# Side-chain substitutions at a nanobody interface with Treponema LolA

A lone tyrosine stands on a loop beside the hydrophobic strands of the site examined here on LolA, the outer membrane lipoprotein carrier protein of Treponema. All structures and binding changes are computed rather than measured, and reflect how a structure prediction model rates each variant's interface.

Target sequence: MKKNITTILFVLISSFCFSQNITTAGDFFSSVSDRYAQIQDYIVDMNITVGSSTQQATAMFKRPDKLRLDFKSPAEQCIVFNGNTLSIYLPQYRTILTQDVEQSNAGGSSLATPQGLSLIKRGYTIQYDATSAPQPLEEGSSENVIILLMNRKSATETFKTLRVMIYPDGKLIRRIEAIPVSGGKITFDFYNYRINAGVGSKNFVFDAPSTAKSFNDFLFVD

Starting nanobody: EVQLLESGGGEVQPGGSLRLSCAASGFTFSRSQMSWYRQAPGKQREWVSVIDFIGQTAYAESVKGRFTISRDNAKNTLYLQMSSLRAEDTAVYYCAKSTDVFIWFVSSDTVYWGQGTLVTVKP

The predicted pose of the binder on its target:
Amino acid sequence: MKKNITTILFVLISSFCFSQNITTAGDFFSSVSDRYAQIQDYIVDMNITVGSSTQQATAMFKRPDKLRLDFKSPAEQCIVFNGNTLSIYLPQYRTILTQDVEQSNAGGSSLATPQGLSLIKRGYTIQYDATSAPQPLEEGSSENVIILLMNRKSATETFKTLRVMIYPDGKLIRRIEAIPVSGGKITFDFYNYRINAGVGSKNFVFDAPSTAKSFNDFLFVD
Amino acid sequence: EVQLLESGGGEVQPGGSLRLSCAASGFTFSRSQMSWYRQAPGKQREWVSVIDFIGQTAYAESVKGRFTISRDNAKNTLYLQMSSLRAEDTAVYYCAKSTDVFIWFVSSDTVYWGQGTLVTVKP
Repeated sequence: MKKNITTILFVLISSFCFSQNITTAGDFFSSVSDRYAQIQDYIVDMNITVGSSTQQATAMFKRPDKLRLDFKSPAEQCIVFNGNTLSIYLPQYRTILTQDVEQSNAGGSSLATPQGLSLIKRGYTIQYDATSAPQPLEEGSSENVIILLMNRKSATETFKTLRVMIYPDGKLIRRIEAIPVSGGKITFDFYNYRINAGVGSKNFVFDAPSTAKSFNDFLFVD
Repeated sequence: EVQLLESGGGEVQPGGSLRLSCAASGFTFSRSQMSWYRQAPGKQREWVSVIDFIGQTAYAESVKGRFTISRDNAKNTLYLQMSSLRAEDTAVYYCAKSTDVFIWFVSSDTVYWGQGTLVTVKP
């Protein structure tokens, strides 16, 4: 009755928000997670920003969990996760860092992957940030995104909060703003996705100068 | 146990300079990411700057160009050189250590805090 009266009264405003089934933030995020679960591989341009500092990279993902970042800035810097070992080359310091990791501990750089989204789904509350409607990424932007706000469920989660900005049509992540337990906010930007580009497994073989210094187990010092 | 002891706070005029130190012990300082935070009266503690174990740095926008974080691994000491100080920089400054080692690769869920050192900028 009231819905029908509202519909009749709002014939002028036929596209209102109350009278339809609104996708919950959790259901929307599940649809994003489902999209990523179907991707075989992708290539994407990526910026990582902490405070006043930004690094630029091209990221490659291959199912189930392989990830490679090749940096333009700093040049020759790279990060490779081959499924078992995380390897980082820091050319400015001629340093290689390695860490054997369990698949479930892919770290912050892998948030926009099937494993990262699954971890978020389990470990974070998820709600719309102010509105469920698409909005500009930022003032003046021509890109529209849906923004999700996420708070950790447990003090054991790496990030206290996440704001995730998602292209509404393609359900691809455009930006993640992550507030860690320590340090400054980290912003991950993702541009120019190429989905199912045919990324070969050999891209995830780590290769760095033999003259570089190596530090193993760099995440578990002390 | 992790111990962090800040020093170097004090009273300074606007536009002045001050150098904070943090003496660290109980962990491998040379392999650790170190940070400065501050808490102004009546406000939440806020991040100021970070330096990772290889020397990469980042700064909050409010202090960029005025503050410089550095470390001396031989002395197990973290520094914050503050210049062009403003009234809004008045706060208790805290040294912090996390279990992270690298500023762009966060995996930490634990932070250790010092006792703090007071910086007062007076007109």

Numbering is sequential along each chain and follows no antibody scheme. Each trial modifies the current lead, initially this starting nanobody, and is compared with it.

## Trial 1: p.Phe27His, p.Arg31Met and p.Val101Phe

In CDR1, Phe27 grazes target Asp222, and Arg31 brushes the loop around target Phe218, against which CDR3 Val101 rests. Together, the substitutions are predicted to be tolerated, without gain, and are not kept. Phe101 adds target Leu219, while Met31 retains only a faint contact with Phe218, so gains and losses may cancel.

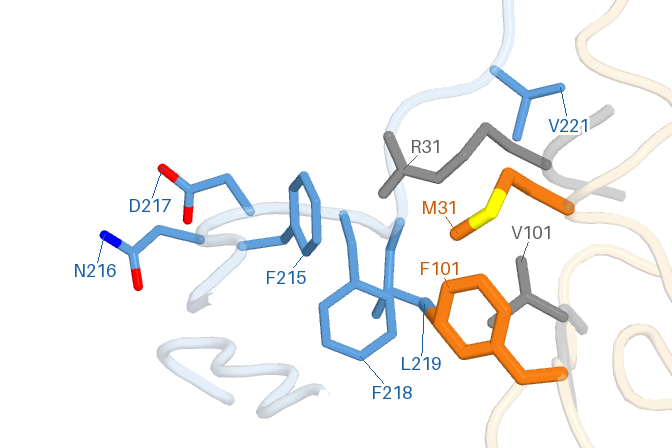
p.Val101Phe and p.Arg31Met near target Phe218 and Leu219, with old side chains gray, new ones orange and target residues blue. Each close-up shows one of several predicted models, with close polar atoms joined by dashes; the text goes by what most predictions agree on, which may be fewer bonds.

## Trial 2: p.Ile54Leu, p.Ile103Ala and p.Trp104Thr

CDR2 Ile54 lies against target Leu90 and the loop tyrosine, Tyr93. In CDR3, Ile103 skims target Val50 and Ile186, while Trp104 covers target Ile48, Val50, Ser53 and Gln55. Predicted affinity decreases sharply. No reliable pose emerges; losing the broad indole ring is a plausible cause, though not isolated here.

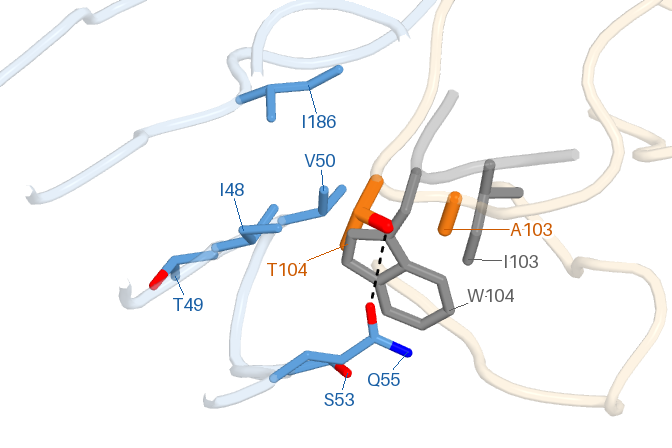
p.Trp104Thr and p.Ile103Ala with target Ile48, Val50, Gln55 and Ile186.

## Trial 3: p.Trp104Pro

Only Trp104 changes, giving up the ring that spans target Ile48, Val50, Ser53 and Gln55. The substitution is predicted to be severely damaging, and the nanobody cannot be placed with confidence. Proline both removes aromatic surface and restricts the backbone, and either could be responsible.

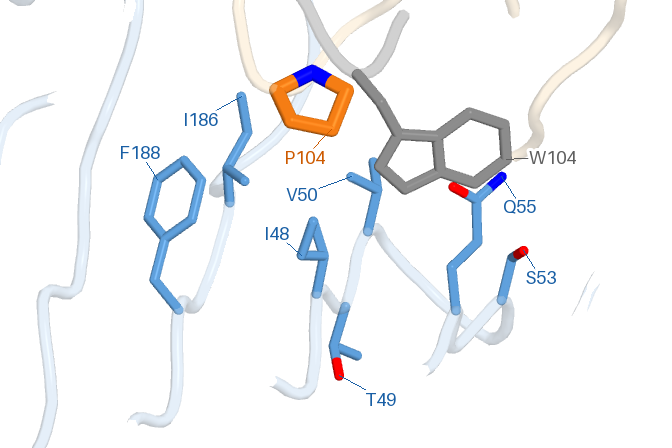
p.Trp104Pro with target Ile48, Val50, Ser53 and Gln55.

## Trial 4: p.Ser32Asn and p.Ser108Pro

Both serines make marginal contacts, CDR1 Ser32 with target Asp222 and CDR3 Ser108 with target Thr158 and Val181. The modelled interface deteriorates. Asn32 finds no stable partner, and although Pro108 presses against Thr158, binder Asp109 loses target Thr156. Proline may bend this stretch of CDR3 unfavorably.

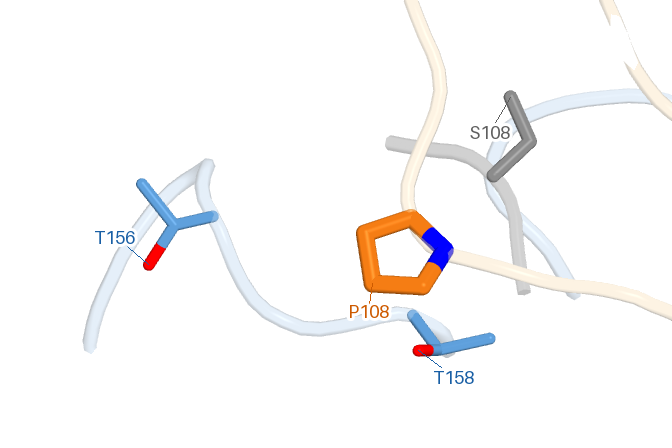
p.Ser108Pro beside target Thr156 and Thr158.

## Trial 5: p.Ile103Pro, p.Trp104Phe and p.Ser108Lys

Trp104, seated on the patch around target Val50, changes along with the lightly engaged Ile103 and Ser108. Predicted binding is weaker. The pose shifts: Pro103 meets target Phe188, Phe104 settles among target residues including Met46, Leu67 and Phe190, and Lys108 forms a salt bridge with target Glu157. These gains apparently fail to offset losses elsewhere, such as binder Phe102 leaving target Leu90.

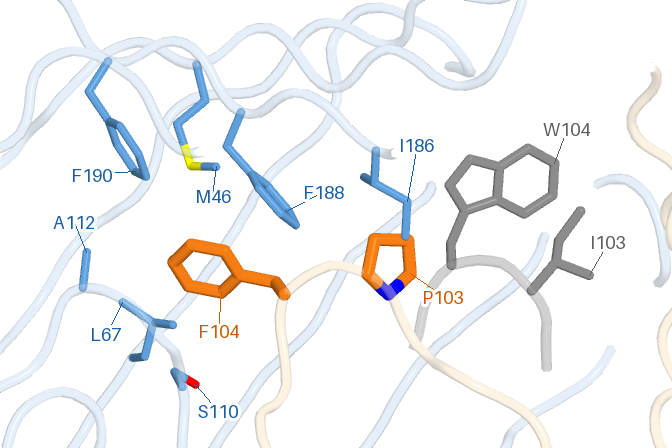
p.Trp104Phe and p.Ile103Pro near target Met46, Leu67 and Phe188, with the old binder laid onto the new pose.

## Trial 6: p.Thr57Leu, p.Trp104Arg and p.Asp109Asn

CDR2 Thr57 just reaches target Ser53, which Trp104 also contacts, and Asp109 leans on target Thr156. This combination is expected to hurt greatly. It yields no trustworthy pose, possibly because a charged arginine is costly to bury against largely nonpolar strands.

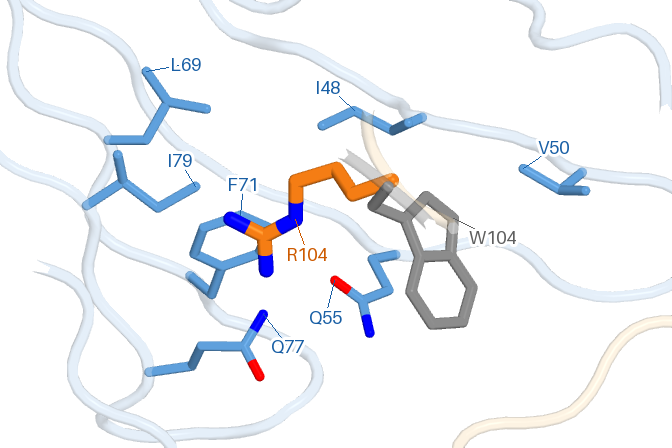
p.Trp104Arg near target Ile48, Gln55 and Ile79, with the variant laid onto the earlier design's pose.

## Trial 7: p.Val101Phe, p.Trp104Asn and p.Asp109Tyr

The original residues contact target Phe218, the Val50 patch and Thr156, respectively. Predicted affinity decreases, and the binding geometry is uncertain. Because Phe101 appears in the tolerated variant of trial 1, suspicion falls on the small, polar Asn104 or the bulky Tyr109.

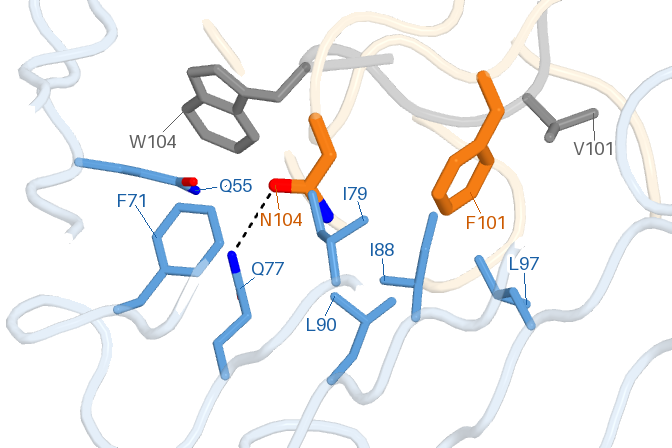
p.Trp104Asn and p.Val101Phe with target Gln55, Ile79, Ile88 and Leu90.

## Trial 8: p.Phe105Trp, p.Val106Phe and p.Asp109Phe

In CDR3, Phe105 engages target Ile79 and Leu86, Val106 target Thr158, Phe159 and Ile186, and Asp109 target Thr156. With all three enlarged, predicted binding is far weaker. No dependable pose is available to explain this, although three larger aromatic side chains may overcrowd the site.

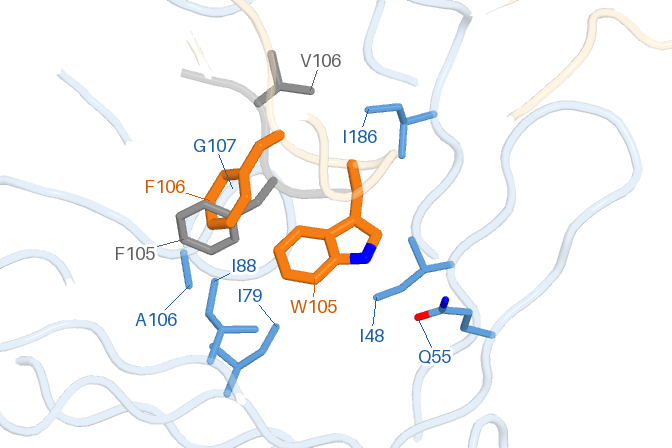
p.Phe105Trp and p.Val106Phe with target Ile79, Ile88 and Ile186.

## Trial 9: p.Ile54Val

Ile54, which contacts target Leu90 and Tyr93, is shortened by one carbon. The modelled interface improves, and this variant becomes the current lead. Val54 keeps both partners, while binder Phe102 trades target Leu90 for Phe218. The smaller branched side chain may sit more comfortably, but the contacts offer no clear explanation.

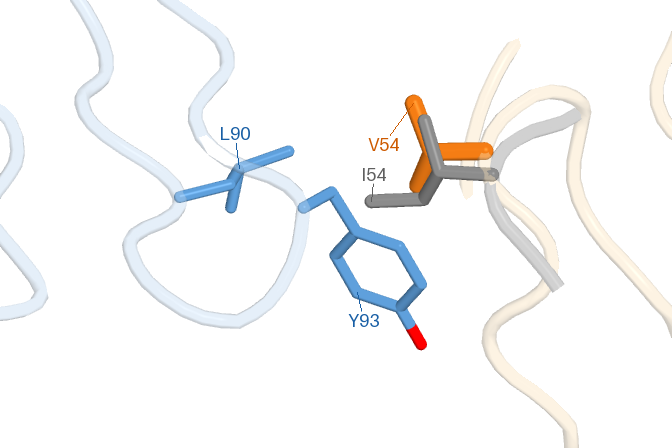
p.Ile54Val against target Leu90 and Tyr93.

## Trial 10: p.Ser32Tyr, p.Ser98Thr and p.Phe105Leu

In the current lead, Ser32 has no consistent partner, CDR3 Ser98 grazes target Ser182, and Phe105 contacts target Leu86, Gly107 and Leu219. Predicted affinity increases, and all three substitutions are carried forward.

Tyr32 hydrogen-bonds to target Asp222 and the backbone of target Val221. Thr98 fits against Ser182, and Leu105 meets target Ala106 and Phe218. Enlarging the serines plausibly closes gaps at the target's loops, although no single substitution can be credited.

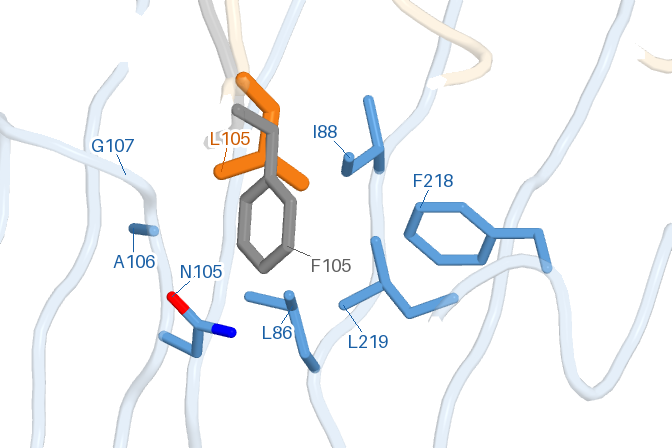
p.Phe105Leu among target Leu86, Ala106, Phe218 and Leu219.

## Trial 11: p.Ser108Pro

Ser108, still only skimming target Thr158 and Val181, now changes alone. The modelled interface deteriorates markedly. Pro108 contacts target Thr156, Glu157 and Thr158, yet binder Tyr32 loses its hydrogen bond to target Val221. As in trial 4, added local packing accompanies a poorer result, suggesting that proline's rigid backbone disturbs the wider fit.

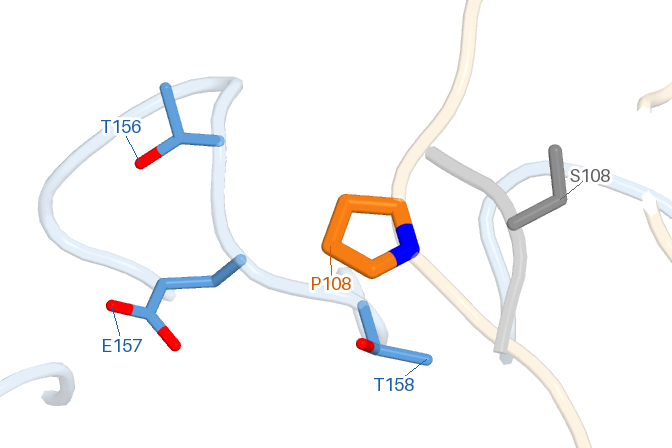
p.Ser108Pro beside target Thr156, Glu157 and Thr158.

## Trial 12: p.Tyr32Lys, p.Val54Tyr and p.Ser107Ile

Tyr32 bonds to target Val221 and Asp222, Val54 touches target Leu90, Tyr93 and Thr95, and the backbone of CDR3 Ser107 bonds to target Thr158. Replacing them is predicted to be highly damaging. Lys32 merely brushes the target's terminal loop, Tyr54 remains against Leu90 and Tyr93, and Ile107 contacts target Leu219. The hydrogen bonds lost at positions 32 and 107 may outweigh a new one from the Tyr54 backbone to Tyr93.

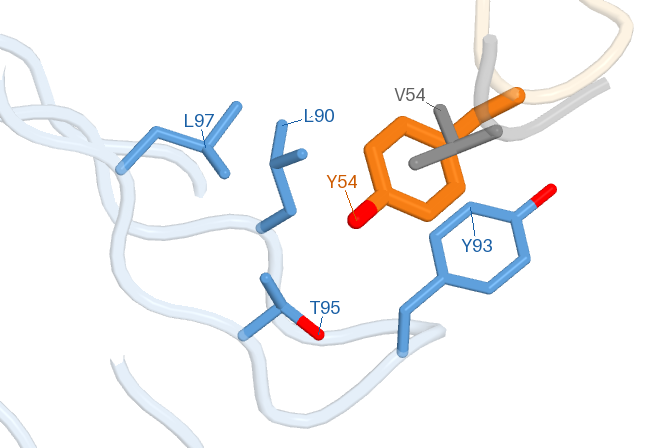
p.Val54Tyr with target Leu90, Tyr93, Thr95 and Leu97.

## Trial 13: p.Thr99Asn and p.Phe102Leu

Within CDR3, Thr99 lacks a regular contact, whereas Phe102 lies on target Ile88 and Leu90. The pair is predicted to be advantageous and joins the current lead. Leu102 keeps both partners and adds target Leu97, while Asn99 lightly touches target Leu219 and Val221. Binder Trp104 exchanges target Thr49 and Val50 for Ile79 and a hydrogen bond to Gln55. A flexible leucine may follow these aliphatic strands better than a flat ring.

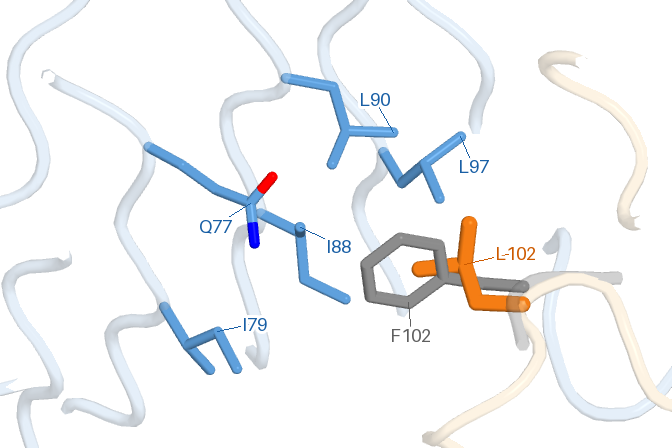
p.Phe102Leu against target Ile88, Leu90 and Leu97.

## Trial 14: p.Gly55Tyr and p.Ile103Leu

CDR2 Gly55 makes glancing contact with target Tyr93, as Ile103 does with target Val50, Ser53 and Ile186. Predicted binding is stronger, and both substitutions are retained. Leu103 now rests on Val50, and binder Arg31 gains hydrogen bonds to the backbone of target Asp217 and Phe218. Tyr55 still only grazes Tyr93, so leucine's different branching is the more visible explanation, though an indirect effect of Tyr55 remains possible.

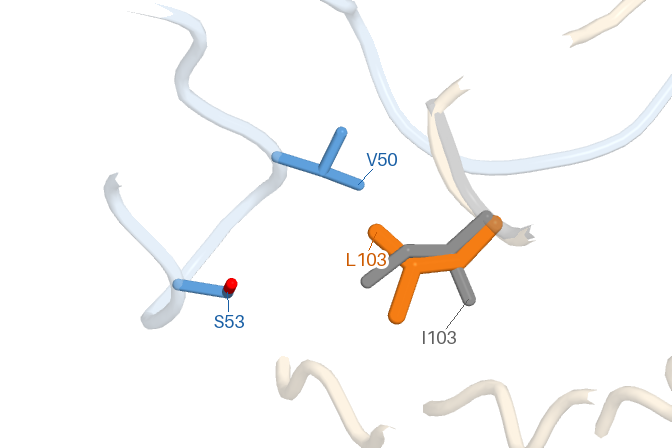
p.Ile103Leu beside target Val50 and Ser53.

## Trial 15: p.Trp104Phe and p.Ser108Gly

Trp104 now bonds to target Gln55 and lies against target Ile79 and Ile88, while Ser108 remains loosely beside target Thr158 and Val181. Predicted affinity is essentially unchanged, and the current lead stands. Phe104 contacts Gln55 and Ile79 without the hydrogen bond, and Gly108 skims Thr158. An aromatic ring thus seems sufficient here, and the loss in trial 5 may stem from the accompanying substitutions or the earlier background.

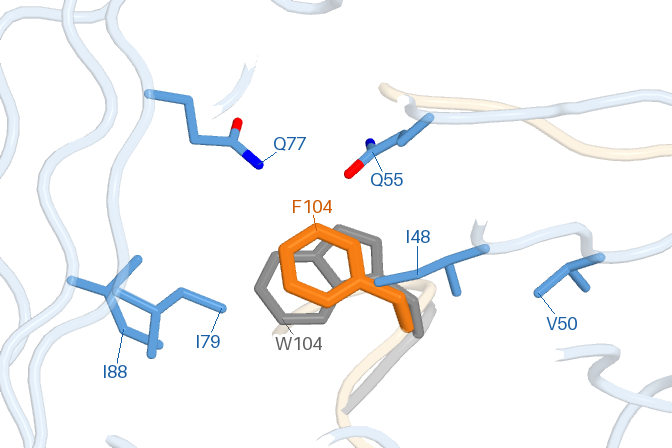
p.Trp104Phe with target Gln55, Ile79 and Ile88.

## The resulting design and the preferences of LolA

The best design overall is that of trial 14, with a confidently modelled interface and far stronger predicted binding than the starting nanobody. It carries p.Ser32Tyr, p.Ile54Val, p.Gly55Tyr, p.Ser98Thr, p.Thr99Asn, p.Phe102Leu, p.Ile103Leu and p.Phe105Leu.

Final sequence: EVQLLESGGGEVQPGGSLRLSCAASGFTFSRYQMSWYRQAPGKQREWVSVIDFVYQTAYAESVKGRFTISRDNAKNTLYLQMSSLRAEDTAVYYCAKTNDVLLWLVSSDTVYWGQGTLVTVKP

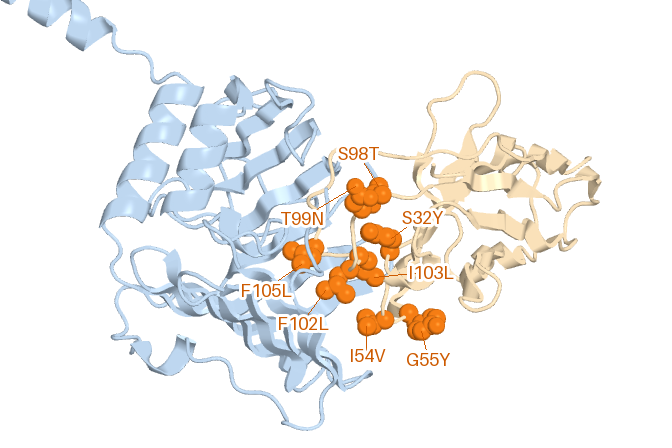
The final complex, with the target pale blue, the binder pale orange and side chains that differ from the start as orange spheres.

The predictions favor a hydrophobic CDR3 built around an aromatic residue at binder position 104, facing target Gln55 and Ile79. Moderately sized aliphatic residues surround it: Leu102 on target Leu90 and Leu97, Leu103 on target Val50, Leu105 on target Leu219 and Phe220, and Val106 on target Pro180 and Ile186.

Around this core, they favor a compact valine at binder position 54 beside target Tyr93 and, on evidence from grouped substitutions, Tyr32 by target Val221 and Thr98 on target Ser182. Framework Tyr37 and Trp47, never varied, hold the loop around target Gly183.

The predictions disfavor proline at binder positions 104 and 108, and every variant tried with a nonaromatic residue at 104. They also argue against enlarging positions 105, 106 and 109 together, or combining Lys32, Tyr54 and Ile107.